The site on this bacterial alpha-ribazole phosphatase posed a problem of mixed chemistry. Tryptophans and other nonpolar residues, mostly on helices, lay among long, positively charged arginines and lysines. Covering nonpolar surface is generally favorable, but taking water away from a charge is costly unless a polar partner replaces it. The binder facing this surface was a nanobody. All structures and binding effects described here were computed, and none was measured.

Target sequence: MQLYLIRHPTPQVAMGICYGRTDLALAGDVAAAAARIAPQLPTQAPLFTSPLQRCRQLADALHPAPRSDPRLREMNFGAWEMRPWNQIQREALDGWAADPLGYAPPGGESVAQLQARVQDFVMELRREGLEHAALVTHAGVLKVIVGHSRQLPAREWMALKFEYESVICVSIQ

Starting nanobody: QVQLQESGGGLVQAGGSLRLSCAASGNTSSIIQMGWYRQAPGKEREFVAAIILWWHTEYADSVKGRFTISRDNAKNTVYLQMNSLKPEDTAVYYCASDFGDYWGQGTQVTVSS

Numbering is sequential along each chain and follows no antibody scheme. Each step altered the template, meaning the best design up to that point, beginning with the starting nanobody.

## Step 1: W55I

The binder's W55, in CDR2, lay against target M75, F77, W96, G140 and K143, with a backbone hydrogen bond to K143. With isoleucine in its place, predicted affinity was far lower. No reliable bound arrangement emerged. Isoleucine is nonpolar too, so the missing property was probably the broad, flat ring.

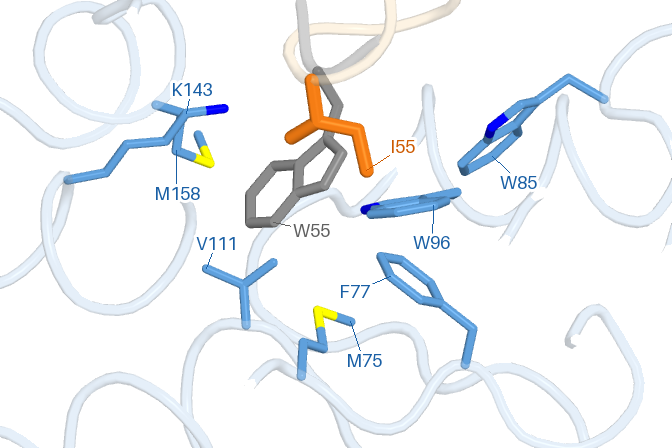
W55I near target M75, F77, W96 and K143, with the old side chain gray, the new one orange and target residues blue. Dashes in these pictures mark polar contacts in a single prediction; the text counts only contacts that most of the models share.

## Step 2: W54E

The neighboring CDR2 tryptophan, W54, covered target W96, P100, M158 and A159. Its replacement by glutamate sent computed binding sharply down, and the nanobody could not be placed with confidence. A carboxylate would likely be expensive to bury on so nonpolar a patch.

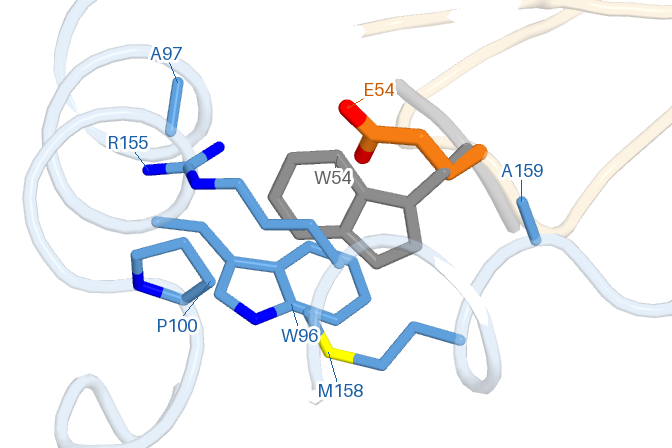
W54E, overlaid on the template's pose, beside target W96, P100, M158 and A159.

## Step 3: W55N

Asparagine was tried in place of binder W55, the ring that met target M75, F77 and W96. Predicted binding was greatly reduced. Without a trustworthy complex there were no new contacts to read, but a small polar amide seemed a poor substitute among aromatic neighbors.

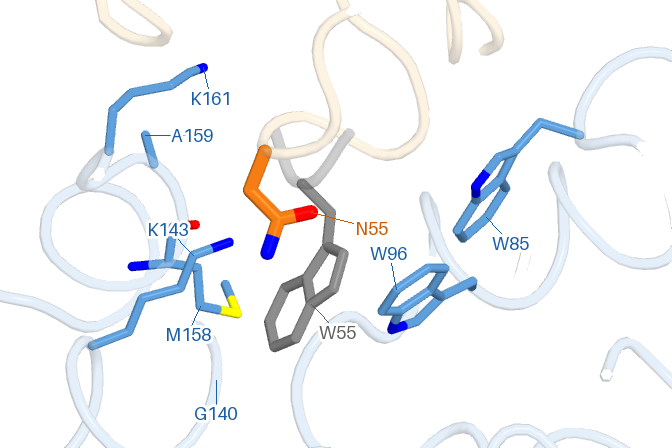
W55N, overlaid on the template's pose, near target W85, W96, G140 and K143.

## Step 4: S30Y and W54E

Binder S30, in CDR1, only grazed target R90 and D94. It became tyrosine, while W54, on the patch around target P100, became glutamate. The pair was predicted to impair binding severely and yielded no dependable pose. W54E had done as much alone, so the effect of the tyrosine remained unknown.

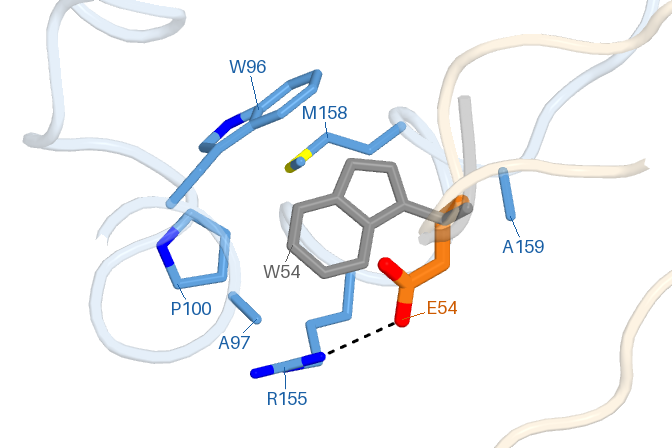
The W54E replacement with target W96, P100, R155 and M158.

## Step 5: W55V

Valine replaced binder W55, which reached from target F77 to K143. Computed binding went far down, with no settled binding geometry. Taken with isoleucine and asparagine, this suggested that a small side chain without a ring did not suit the position, whether polar or nonpolar.

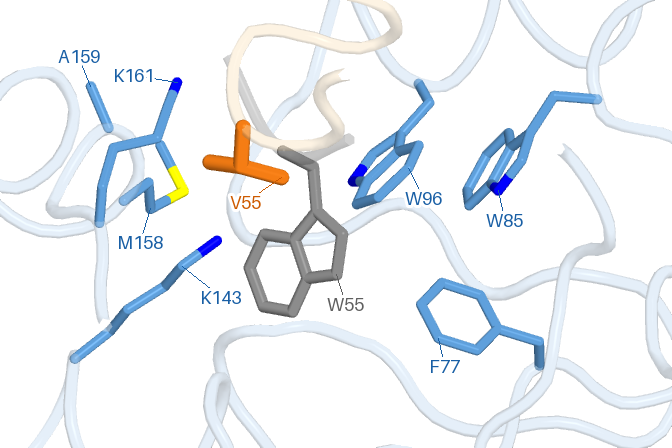
W55V, overlaid on the template's pose, among target F77, W85, W96 and K143.

## Step 6: I32F and Y59P

Phenylalanine replaced the CDR1 residue I32, which rested on target R90, L93 and D94, and proline replaced the CDR2 residue Y59, which brushed target M15. Predicted affinity was lower, and the starting design remained the template. The variant's placement was uncertain. The ring may have crowded the target helix, or proline may have strained the binder's backbone, but this step could not separate the two.

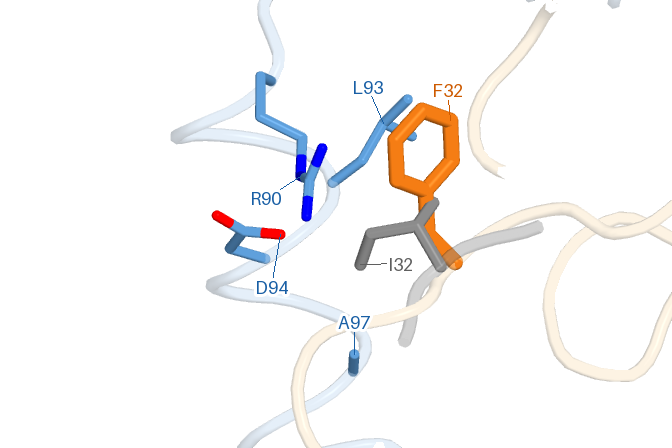
The I32F replacement beside target R90, L93, D94 and A97.

## Step 7: D98N

In CDR3, binder D98 lay against target R90 and formed a salt bridge with it. Asparagine offered nearly the same shape without the charge. Predicted binding was improved, and this variant became the template.

N98 made a backbone hydrogen bond to R90 in place of the salt bridge. Elsewhere, binder F47 and E58 reached target M15, binder W54 gained a backbone hydrogen bond to target K161, and binder I32 left target D94. Since binder D101 already paired with R90, a second carboxylate may have cost more in lost hydration than it returned.

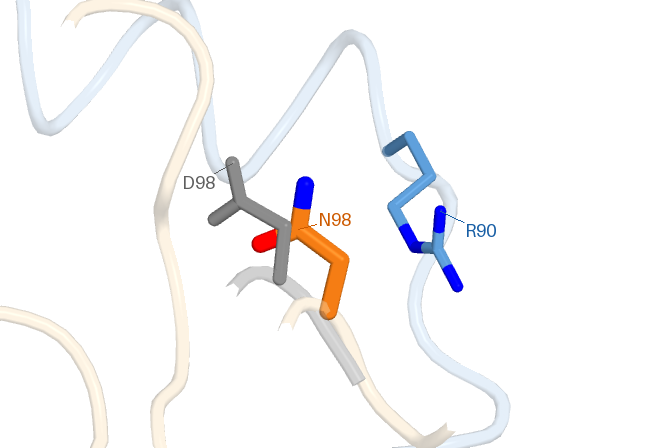
D98N next to target R90.

## Step 8: D101F

Binder D101, in CDR3, held the remaining salt bridge to target R90. Exchanging it for phenylalanine made predicted affinity much lower and left no convincing complex. A neutral ring cannot balance an arginine's charge, so this acid was probably needed in a way that D98 had not been.

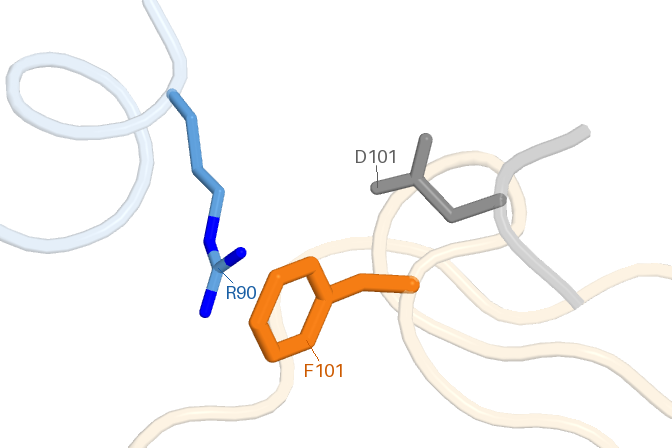
D101F next to target R90.

## Step 9: W55F and N98Y

In the template, binder W55 touched target M75, F77, W96, V111, L114, G140, K143 and M158, with backbone hydrogen bonds to K143 and K161. Binder N98 had its backbone hydrogen bond to target R90. They became phenylalanine and tyrosine, respectively. Computed binding went up, and both replacements entered the template.

The nanobody shifted on the target. F55 lay against target W85 and W96, while Y98 only skimmed target N86. Binder I52 gained target N86 and L93, binder I32 moved from target R90 and L93 to A97, and binder F47 lost target M15. A smaller ring may have allowed a better overall seating, although neither replacement could be credited alone.

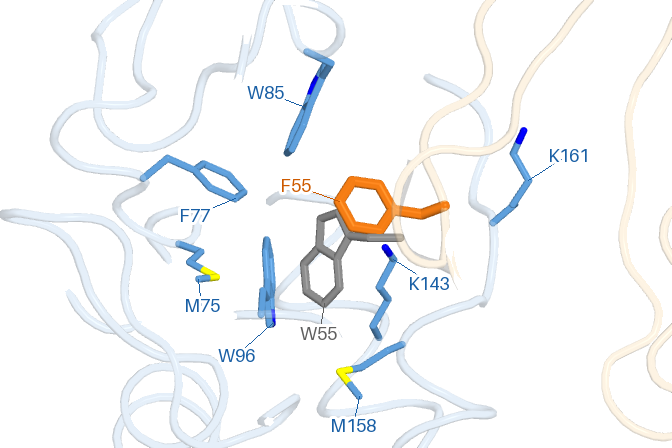
The W55F replacement among target M75, F77, W85 and W96.

## Step 10: F55Y and H56F

Adjacent CDR2 residues changed together. F55, against target W85 and W96, became tyrosine, and H56, against target G16 and W85, became phenylalanine. Predicted binding was strongly reduced, and no pose could be trusted. Either adding a polar group at 55 or removing the polar ring at 56 could have been responsible.

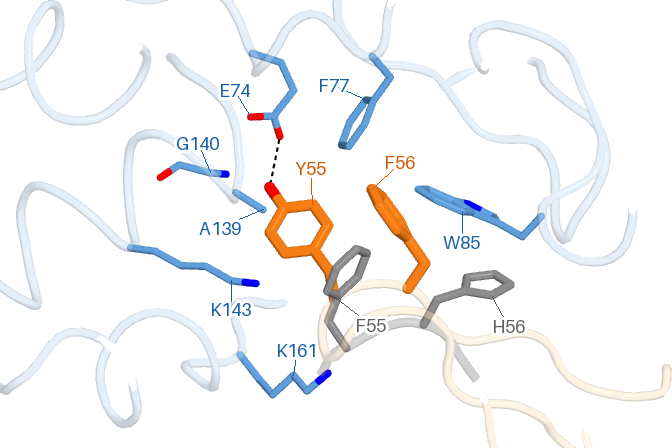
F55Y and H56F near target E74, F77, W85 and K143.

## Step 11: Y98N

Binder Y98, in only glancing contact with target N86, was returned to asparagine while F55 stayed. This was predicted to impair binding heavily, and the bound arrangement became uncertain. Tyrosine therefore mattered alongside F55, and W55F alone did not account for step 9. The sparse contacts of Y98 did not explain why.

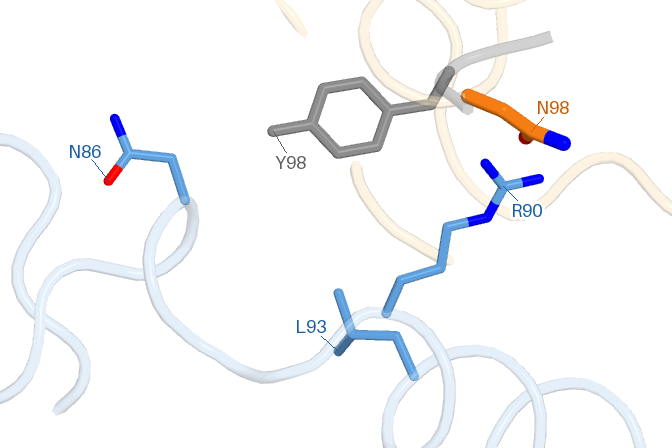
Y98N beside target N86, R90 and L93.

## Step 12: I52V

The CDR2 residue I52 fitted against target W85, N86 and L93. When it was shortened to valine, computed binding went down. V52 retained only L93, which suggested that isoleucine's extra carbon supplied the reach to W85 and N86.

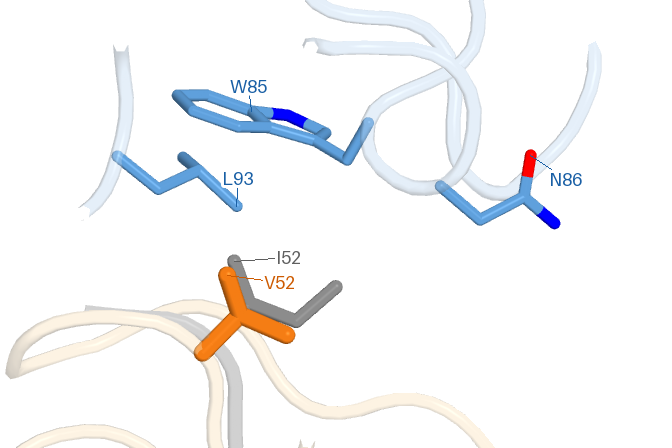
I52V with target W85, N86 and L93.

## Step 13: H56F

Binder H56, touching target G16 and W85, was now changed to phenylalanine by itself. Predicted affinity was lower. F56 kept the same neighbors, and binder E58 even gained a hydrogen bond to target N86, so the contacts offered no clear cause. Histidine's smaller, polar ring may have suited this spot better.

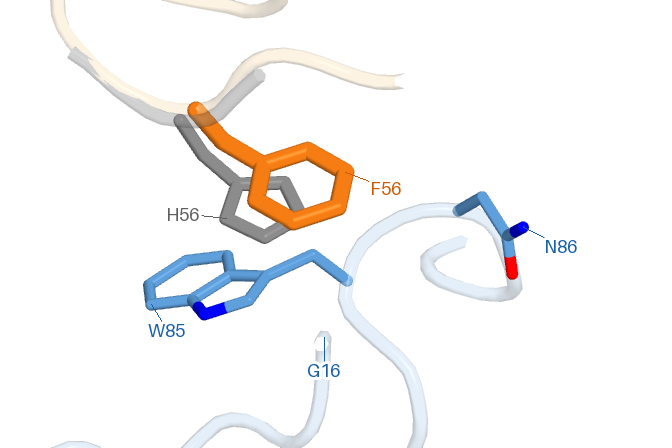
H56F near target G16, W85 and N86.

## Step 14: F55Y

Binder F55, resting on target W85 and W96, became tyrosine with no accompanying replacement. Predicted binding was greatly reduced.

Y55 kept both tryptophans and added target F77, but the nanobody moved. Binder I32 gained target D94, binder L53 gained target A97, and binder H56 hydrogen-bonded to W85. Meanwhile binder I52 lost target N86, and binder L53 and F99 both lost target L93. Accommodating the hydroxyl probably favored a seating that gave up useful nonpolar packing.

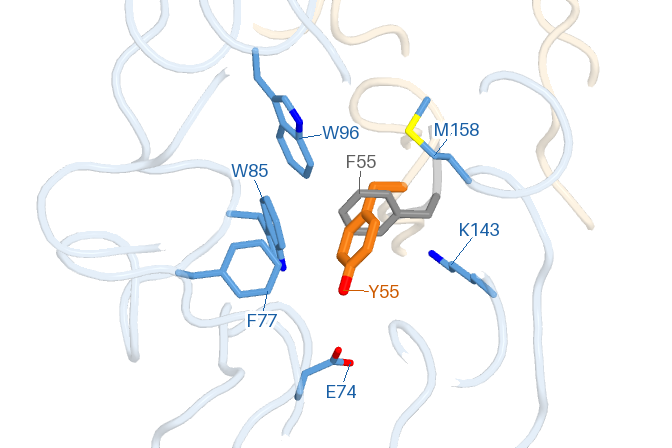
F55Y among target E74, F77, W85 and W96.

## Step 15: W54F

Binder W54 now covered target W96, A97, P100, M158 and A159. Its replacement by phenylalanine was predicted to improve binding and was carried into the template.

F54 traded A97 for target R155 and kept the rest of the patch. Binder S29, I32 and L53 gained target A97, W96 and W80, respectively, while binder I52, F55 and H56 lost target N86, W96 and G16, respectively. The compact ring plausibly preserved the nonpolar cover while letting nearby residues settle differently.

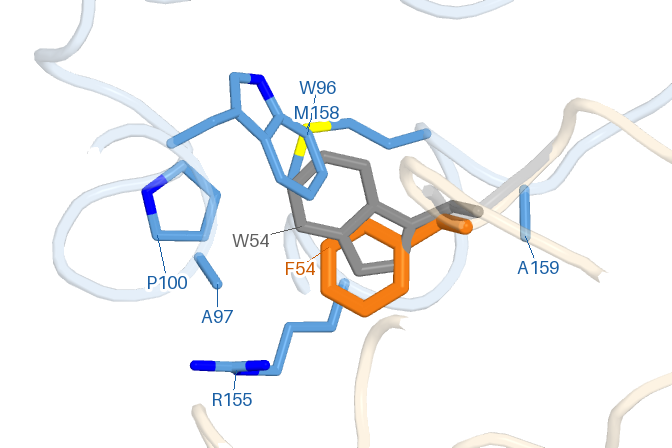
W54F beside target W96, P100, R155, M158 and A159.

## Step 16: H56M

Methionine replaced binder H56, whose remaining partner was target W85. Computed binding went steeply down, and no well-defined complex was found. A flexible chain probably met the tryptophan less well than a rigid ring, although the earlier H56F result suggested that a ring alone was not enough.

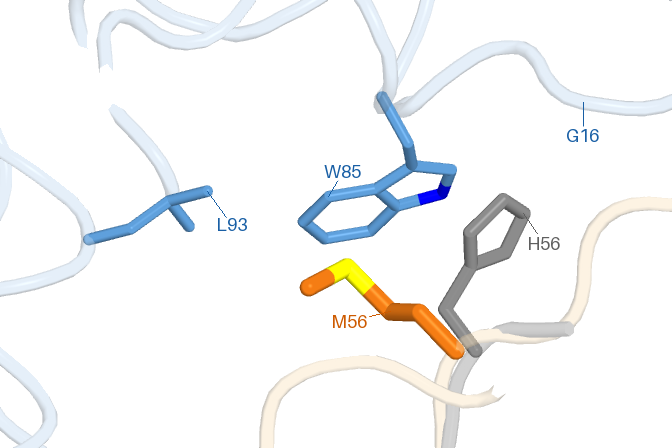
H56M near target G16, W85 and L93.

## Step 17: F54D

Binder F54, which lay on target W96, P100, R155, M158 and A159, became aspartate. Predicted affinity was far lower.

D54 formed a salt bridge with R155 but lost the ring's packing. Binder F55 reached target F77, and binder H56 and N73 hydrogen-bonded to target W85 and R155, respectively, while CDR1 lost the contacts gained in step 15. The new polar interactions apparently could not repay the uncovering of the nonpolar patch, in keeping with W54E.

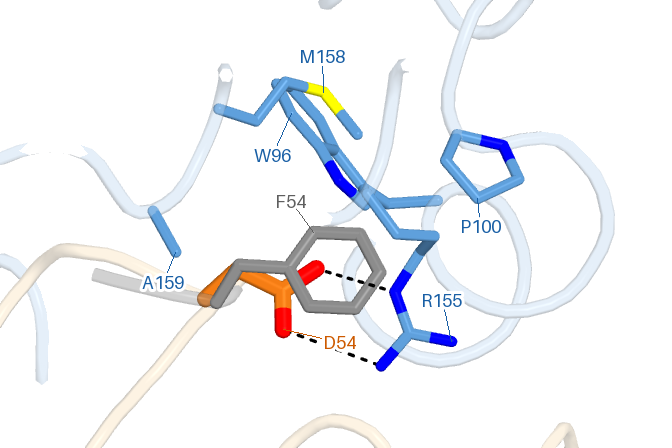
F54D with target W96, P100, R155, M158 and A159.

## Step 18: I32F

Binder I32, by now against target W96 and A97, was changed to phenylalanine on its own. Predicted binding was much reduced. F32 touched A97 and target R155 but not W96. Binder S29, L53 and F54 also lost target A97, W80 and W96, respectively, so the larger side chain probably pushed its neighbors out of place.

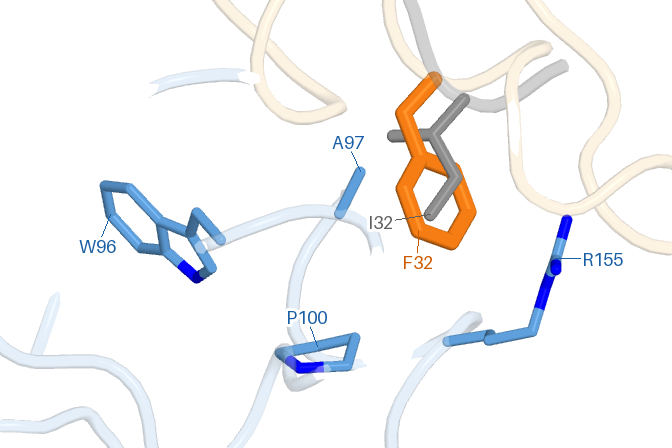
I32F near target W96, A97, P100 and R155.

## The resulting design and the target's preferences

The best design was the template from step 15, which differed from the start by W54F, W55F and D98Y. Its predicted affinity was far higher than that of the starting nanobody, though its modelled interface carried only moderate confidence.

Final sequence: QVQLQESGGGLVQAGGSLRLSCAASGNTSSIIQMGWYRQAPGKEREFVAAIILFFHTEYADSVKGRFTISRDNAKNTVYLQMNSLKPEDTAVYYCASYFGDYWGQGTQVTVSS

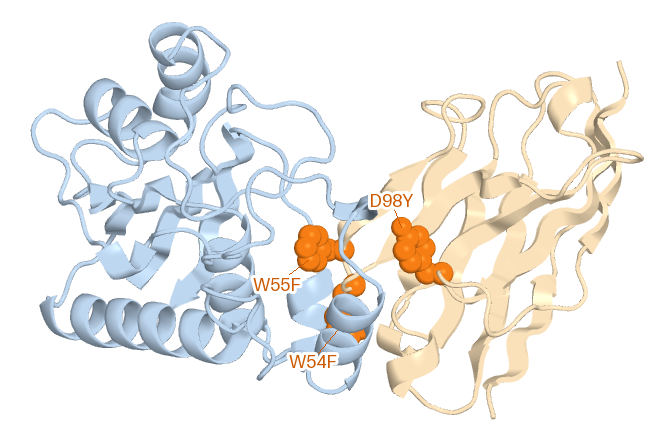
The whole final complex, with the target pale blue, the binder pale orange and the side chains from W54F, W55F and D98Y as orange spheres.

The predictions favored an interface built on a largely nonpolar CDR2. Binder F54 covered the patch around target W96, P100 and M158, binder L53 spanned target W80, W85, L93 and W96, and binder I52, F55 and H56 gathered at target W85. Phenylalanine was the best residue tried at 54, and also at 55 when accompanied by Y98. Histidine was preferred at 56, and isoleucine was favored over the shorter valine at 52 and the bulkier phenylalanine at 32.

In CDR3, the predictions favored an acid at 101 to pair with target R90 and a neutral residue at 98, best of all tyrosine, which finally joined binder F99 against target L93. They disfavored acids at 54, small nonaromatic side chains or a tyrosine at 55, and phenylalanine or methionine at 56. Overall, they rewarded closely sized nonpolar side chains over the target's tryptophans, and penalized giving up that packing for a salt bridge.